# A minibinder for a DUF2622 domain protein, mutation by mutation

The starting design is an 85-residue helical minibinder that rests its first and third helices against its target, a DUF2622 domain-containing protein from Pseudomonadota. Binding has not been measured, and every structure and outcome described here is a computed prediction.

Target sequence: MANFTVRVELHNASSNDYENLHERMEAADFSRTITTTSGEVYHLPNAEYSYSGNKTIEYVRDLARDTAKRVKPNPAILVTKSDGTRRWSGLDED

Starting binder sequence: SVLSPEEVEETMSQAKQIIREMYDTKPELVSPELIQKFKNLLRLLQHAYKNGEYEPILRHKIKETIRMIQRRLQKHREEIAALNQ

This is the structural model for those sequences.
């Protein structure tokens, strides 16, 4: 089980396009939140998602790209595989 | 009478799959059978949320999935209404 942080940028997109993106990404298991082991839930910064699964980084990248491009062509996608833990500051608790 | 955590996870997975299918299908081509299945999943999750005892992480996921289903159904109604204008 690995954790991935995914950043998505749409080009020439409206606020409605980003709303559509968020819903499609959530349905593809890209969450806009992270959950601690104690069950605390925090909202990720804008344009960022978390994905957890036993998948390759290439699989996660392709899924994110295929999902986002249904909203707008040529989305910018960056995927980073966590090497264990993530640390944050200033995130809103859910 | 209340879904197990594993059954809840499967139910949420099926709901997310229907959400993806609805987004990829022209509104007029979304079958009544798919909509009914979607509504049935919503009822199952609402019953689980109201009556079940789940870990906080899972309880949050259930609430979020219910919200997603309701939003997708509302958008579908709006899309159909727009076709009739």
């Amino acid at each position: 089980m690995a954790n991935f942080t995914v950043r998505v940028e749409l080009h020439n997109a409206s606020s409605n396009d980003y709303e559509n993106l968020h819903e499609r990404m959530e349905a593809a298991d890209f969450s806009r939140t992270i959950t601690t082991t104690s069950g605390e839930v925090y909202h990720l910064p804008n344009a960022e998602y978390s994905y957890s699964g036993n998948k390759t980084i290439e699989y996660v990248r392709d899924l994110a790209r295929d999902t986002a491009k249904r909203v707008k062509p040529n989305p910018a996608i960056l995927v980073t595989k966590s090497d264990g833990t993530r640390r944050w500051s200033g995130l809103d608790e859910d | 009478s209340v879904l197990s955590p594993e059954e809840v996870e499967e139910t949420m997975s099926q709901a997310k799959q229907i959400i993806r299918e609805m987004y990829d299908t022209k509104p007029e081509l979304v079958s009544p059978e798919l909509i009914q299945k979607f509504k049935n999943l919503l009822r199952l999750l609402q019953h689980a949320y109201k009556n079940g005892e789940y870990e906080p992480i899972l309880r949050h996921k259930i609430k979020e999935t219910i919200r997603m289903i309701q939003r997708r159904l509302q958008k579908h109604r709006e899309e159909i209404a727009a076709l009739n204008q």

On binder helix 1, Lys16 and Ile19 lie against target Ala27, while Arg20 hydrogen-bonds to that alanine's backbone. Lys16 also forms a salt bridge with target Asp29. Binder Tyr23 leans on target Glu23 and Arg24, hydrogen-bonding to the glutamate, and binder Asp24 pairs with target Arg24 and Arg70.

On binder helix 3, Ile57 and His60 touch the target's strand residues Thr35 and Val41, respectively. Binder Met68 covers target Glu26 and Ala27, and binder Arg71 and Lys75 form salt bridges with target Glu23. Binder Glu64 sits near the like charge of target Asp94.

Each variant is made from, and compared with, the best design so far, called the parent sequence.

Variant 1. The mutation is lysine 16 to tyrosine, in binder helix 1, where the lysine touches target Ala27 and pairs with target Asp29. Swapped into the parent sequence, it is predicted to impair binding and is not kept. The variant has no reliable modelled placement on the target, so its contacts are unknown. A likely cost is the salt bridge, which a neutral tyrosine cannot make.

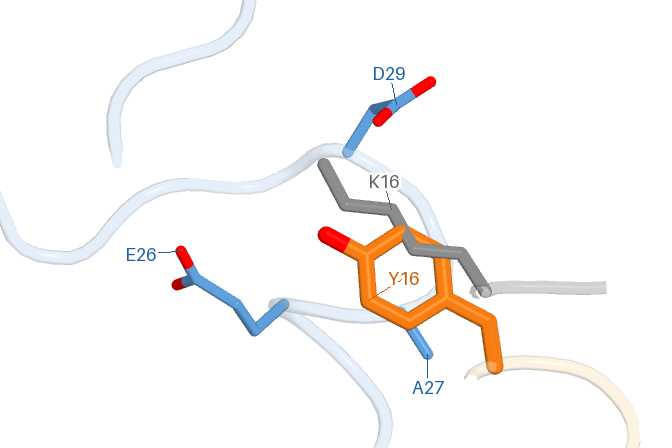
Lysine 16 to tyrosine near target Glu26, Ala27 and Asp29, with the old side chain gray, the new one orange and target residues blue. The close-ups each come from a single predicted structure, whose polar contacts are dashed; a bond that most other predictions lack is treated as absent in the text.

Variant 2. In binder helix 3, arginine 71 to tyrosine replaces a side chain that lies along target Glu23 and forms a salt bridge with it. Carrying this mutation, the binder is improved in predicted binding and becomes the parent sequence. Tyr71 still rests on target Glu23, which gains a salt bridge from binder Arg67 and loses its hydrogen bond from binder Tyr23. The ring may cover the glutamate's carbon stem while the arginine, one turn away, takes over the charge pairing.

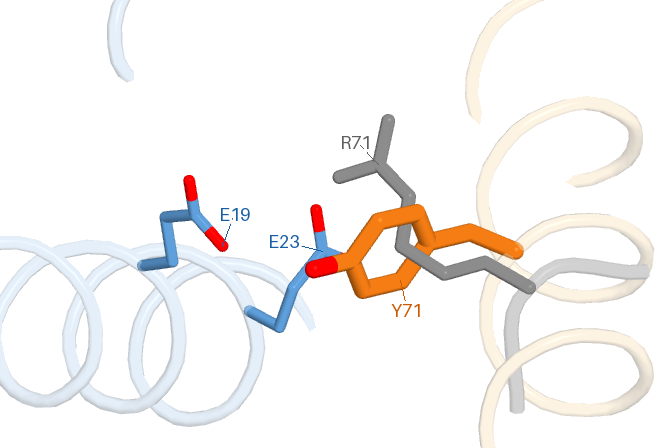
Arginine 71 to tyrosine, with target Glu19 and Glu23.

Variant 3. Arginine 67 to proline changes the helix 3 residue now paired with target Glu23. If the binder acquires it, the complex is expected to be far less stable, so Arg67 stays. No trustworthy bound arrangement emerges. Proline removes the charge and also lacks the backbone NH that helical hydrogen bonding needs, and either could be responsible.

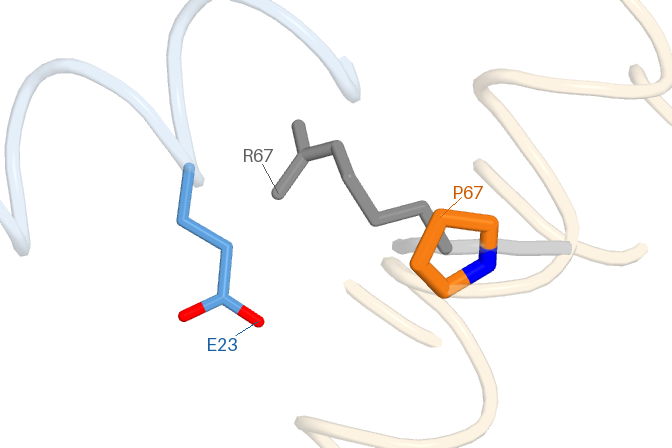
Arginine 67 to proline, beside target Glu23.

Variant 4. Lysine 16 to isoleucine puts a branched hydrocarbon in helix 1, where the parent sequence has a salt bridge to target Asp29. The swap severely impairs predicted binding and is dropped. Where this variant would sit is uncertain, but as with tyrosine, losing the aspartate's positive partner is a plausible cause.

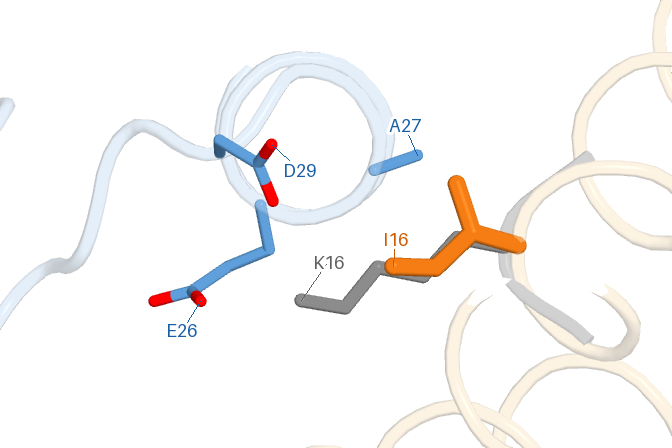
Lysine 16 to isoleucine, with target Glu26, Ala27 and Asp29.

Variant 5. Proline 56 to asparagine alters a residue early in binder helix 3 that nestles against the target loop at Ser38 and Gly39. With this mutation, the binder is greatly impaired in predicted binding, and Pro56 is retained. The asparagine's contacts cannot be assigned with confidence. Proline's rigid ring may both shape the start of the helix and fit the loop in a way a flexible, polar residue cannot.

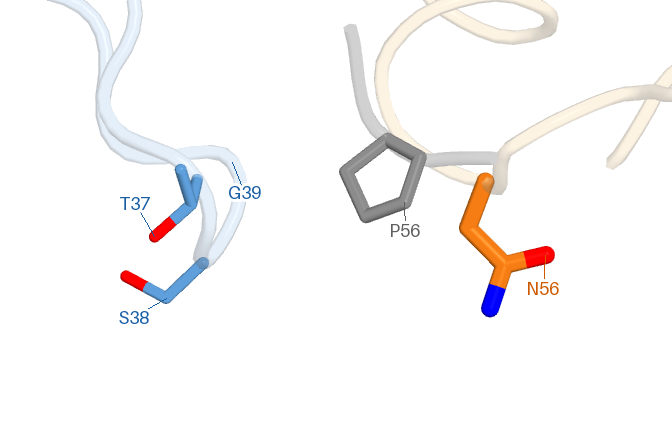
Proline 56 to asparagine, overlaid on the parent sequence's pose, with target Thr37, Ser38 and Gly39.

Variant 6. Tyrosine 23 to leucine changes the binder helix 1 residue lying across target Glu23 and Arg24. With leucine there, the complex is predicted to be far more stable, and this variant becomes the parent sequence. Leu23 keeps that packing and adds a backbone hydrogen bond to target Arg24. Elsewhere, binder Lys16 again touches target Ala27, binder Lys63 pairs with target Asp94, and binder Arg72 replaces Arg67 in bridging to target Glu23. The smaller side chain probably lets the helices settle into a better fit.

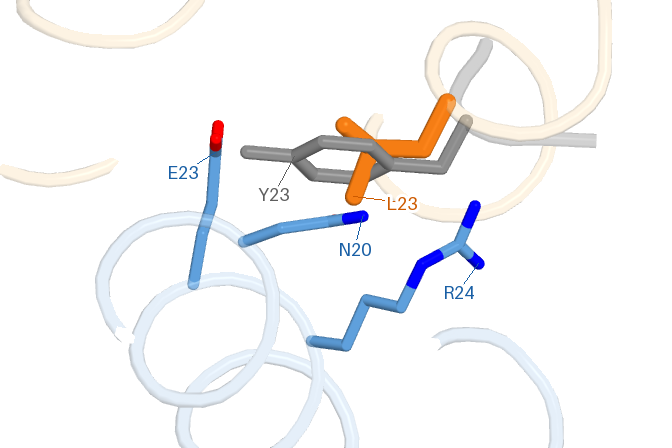
Tyrosine 23 to leucine, with target Asn20, Glu23 and Arg24.

Variant 7. Leucine 23 to histidine replaces that same residue, with its packing against target Glu23 and Arg24 and its backbone hydrogen bond to the arginine. Introduced into the parent sequence, it sharply weakens predicted binding, so Leu23 stays. His23 touches the same residues and hydrogen-bonds to target Glu23, but the backbone bond is gone, as is binder Asp24's salt bridge to target Arg24. Together with tyrosine, this suggests that polar rings suit the spot less well than a compact aliphatic group.

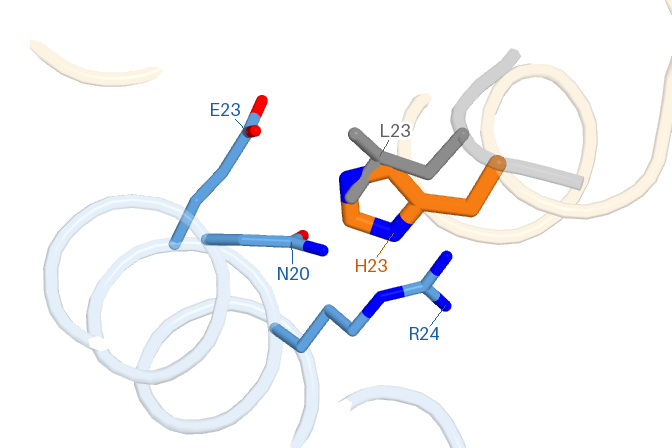
Leucine 23 to histidine, with target Asn20, Glu23 and Arg24.

Variant 8. Glutamine 36 to glutamate adds a negative charge in binder helix 2, at a position with no lasting target contact. Carrying it, the binder is about unchanged in predicted binding, and the parent sequence stands. Glu36 finds no steady partner either, and is presumably too far from the target to matter.

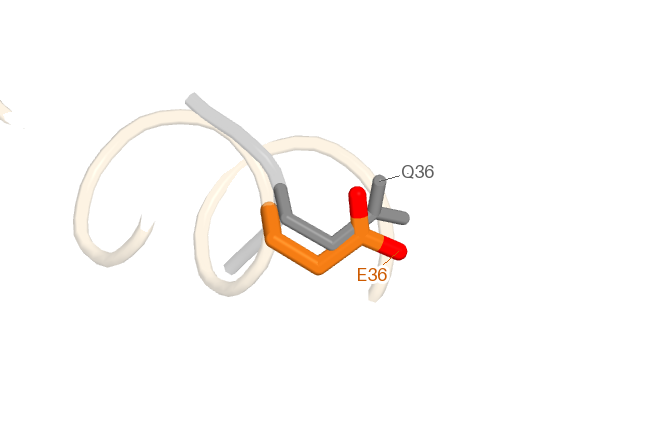
Glutamine 36 to glutamate, with no target residue near enough to draw.

Variant 9. Methionine 68 to phenylalanine places a ring in helix 3, where the methionine covers target Glu26 and Ala27. Should the binder acquire it, the modelled complex is much less stable, so it is set aside. Phe68 keeps those contacts and reaches target Glu23, which also gains a hydrogen bond from binder Tyr71 and a salt bridge from binder Lys75. However, binder Lys63 loses its pairing with target Asp94. The rigid ring may push the helix out of position, at a cost the added contacts do not repay.

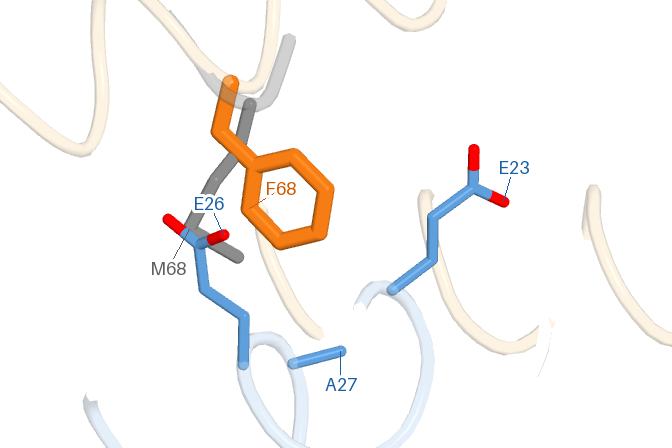
Methionine 68 to phenylalanine, with target Glu23, Glu26 and Ala27.

Variant 10. Isoleucine 19 to valine trims a carbon from a helix 1 side chain resting on target Ala27. The swap leaves predicted binding essentially unaltered and is not carried forward. Val19 still reaches the alanine, and binder Lys75 gains a salt bridge to target Glu19 without evident benefit. Either branched hydrocarbon seems adequate here.

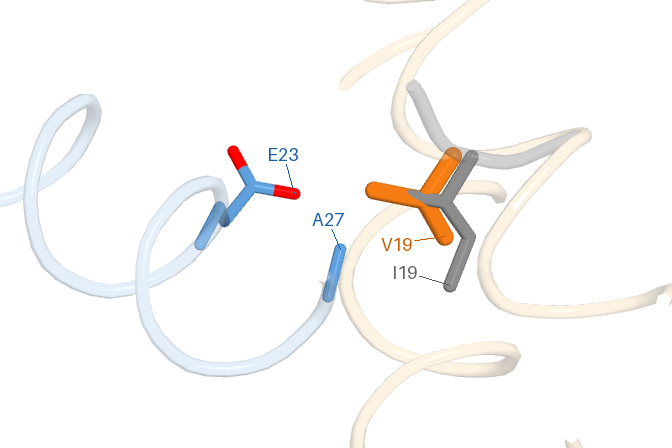
Isoleucine 19 to valine, with target Glu23 and Ala27.

Variant 11. Methionine 68 to alanine removes most of the helix 3 side chain lying over target Glu26 and Ala27. The resulting binder roughly matches the parent sequence in predicted binding, and Met68 remains. Ala68 only grazes target Glu26, and binder His60 loses a contact with target Thr35. Set beside phenylalanine, this suggests that the position tolerates a gap much better than extra bulk.

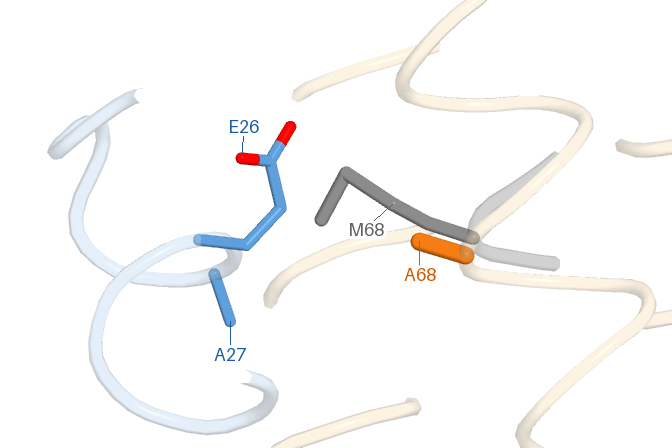
Methionine 68 to alanine, with target Glu26 and Ala27.

Variant 12. Isoleucine 19 to lysine brings a charge to helix 1's nonpolar contact with target Ala27. With this mutation the complex is expected to be far less stable, so Ile19 stays. Lys19 touches target Glu23 and Ala27, hydrogen-bonds to the Glu23 backbone and pairs with target Glu26. Meanwhile, binder Pro56, His60 and Lys63 lose their respective contacts with target Ser38, Thr35 and Asp94. Accommodating the long lysine may tilt the binder and loosen the start of helix 3.

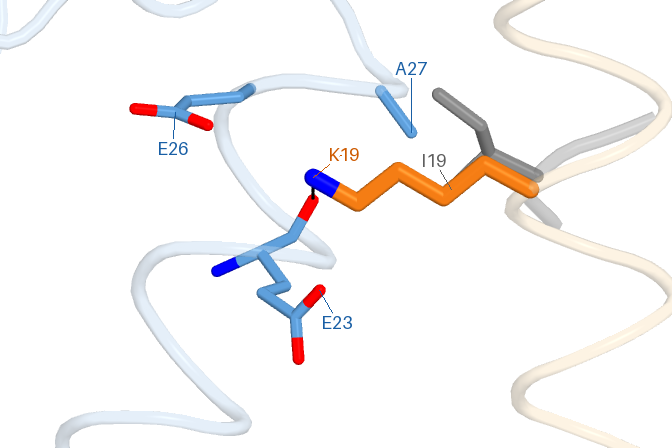
Isoleucine 19 to lysine, with target Glu23, Glu26 and Ala27.

Variant 13. Lysine 16 to tyrosine now enters a parent sequence carrying Leu23 and Tyr71, in which the lysine contacts target Ala27 and Asp29. The change greatly impairs predicted binding and is discarded. Tyr16 rests on the alanine but makes no salt bridge. Binder Lys61 pairs with target Asp29 instead, and binder Pro56 leaves target Ser38. The substitute bridge apparently cannot compensate, perhaps because the binder must shift to form it.

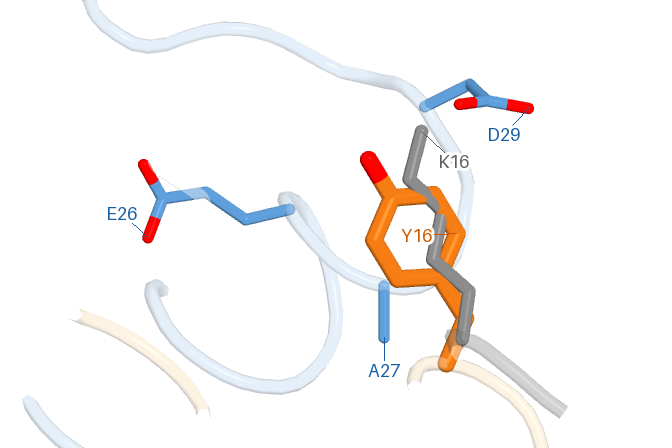
Lysine 16 to tyrosine, with target Glu26, Ala27 and Asp29.

Variant 14. Lysine 16 to methionine offers a similarly long but uncharged side chain where lysine touches target Ala27 and pairs with target Asp29. Carrying it, the binder is impaired in predicted binding, and Lys16 is retained. Met16 keeps the alanine contact, and binder Arg20 now lies against that residue too, but the salt bridge is absent. With shape largely preserved, charge looks like the important feature.

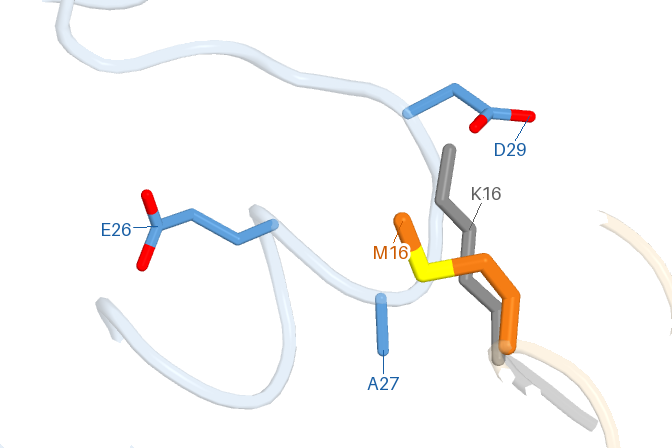
Lysine 16 to methionine, with target Glu26, Ala27 and Asp29.

Variant 15. Arginine 20 to alanine shortens the helix 1 residue that hydrogen-bonds to the backbone of target Ala27. If the binder acquires it, the complex is predicted to be about as stable as before, and the parent sequence is kept. Ala20 has no persistent target contact. The hydrogen bond may be worth little because water can replace it and pinning down a flexible arginine has its own cost.

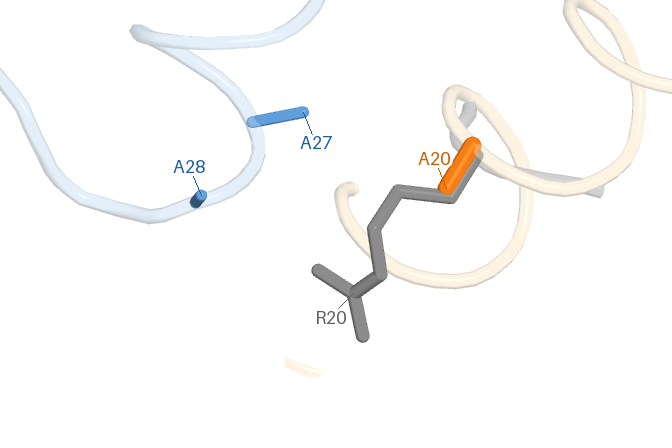
Arginine 20 to alanine, with target Ala27 and Ala28.

Variant 16. Tyrosine 71 to asparagine exchanges the helix 3 ring resting on target Glu23 for a small amide. Swapped into the parent sequence, it does not appreciably alter predicted binding and is not adopted. Asn71 just brushes the glutamate, and binder His60 loses contact with target Thr35. The ring therefore seems dispensable in this background. The earlier gain may have owed more to removing arginine, though the contacts do not settle this.

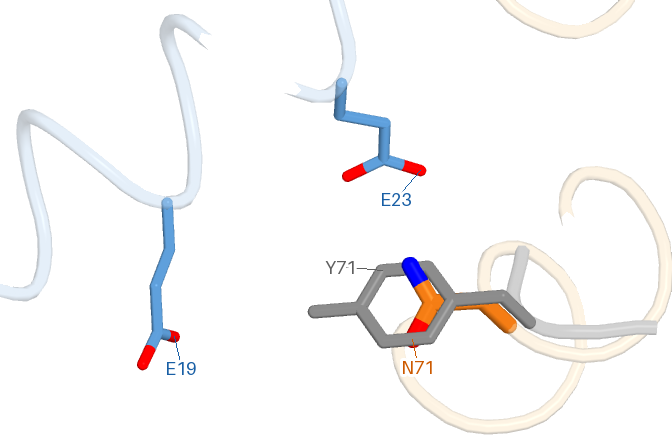
Tyrosine 71 to asparagine, with target Glu19 and Glu23.

The best design overall is variant 6, which carries arginine 71 to tyrosine and tyrosine 23 to leucine. Its interface is modelled with confidence, and its predicted binding is far better than the starting design's.

Final binder sequence: SVLSPEEVEETMSQAKQIIREMLDTKPELVSPELIQKFKNLLRLLQHAYKNGEYEPILRHKIKETIRMIQYRLQKHREEIAALNQ

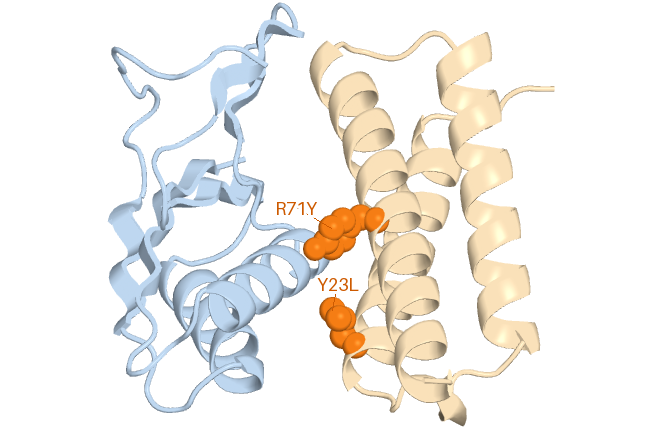
The final complex, with the target pale blue, the binder pale orange and the mutated side chains, Leu23 and Tyr71, as orange spheres.

Against this target, the predictions favor modest aliphatic side chains on the target helix, flanked by complementary charges. Binder helix 1 does best with leucine at 23 over target Glu23 and Arg24, isoleucine or valine at 19 on target Ala27, and lysine at 16 beside target Asp29. In binder helix 3, they favor proline at 56 against the target loop and tyrosine over arginine at 71, although asparagine serves about as well once Leu23 is present.

The final model also pairs binder Asp24 with target Arg24 and Arg70, and binder Lys63, Arg67 and Arg72 with target Asp94, Glu26 and Glu23, respectively, but no variant isolates the worth of these salt bridges. Binder positions 20 and 68 each tolerate alanine, and 36 tolerates glutamate.

The predictions argue against an uncharged residue at 16, lysine at 19, polar rings at 23, asparagine at 56, proline at 67 and phenylalanine at 68. They appear to reward keeping both helices well seated more than adding contacts at any one position.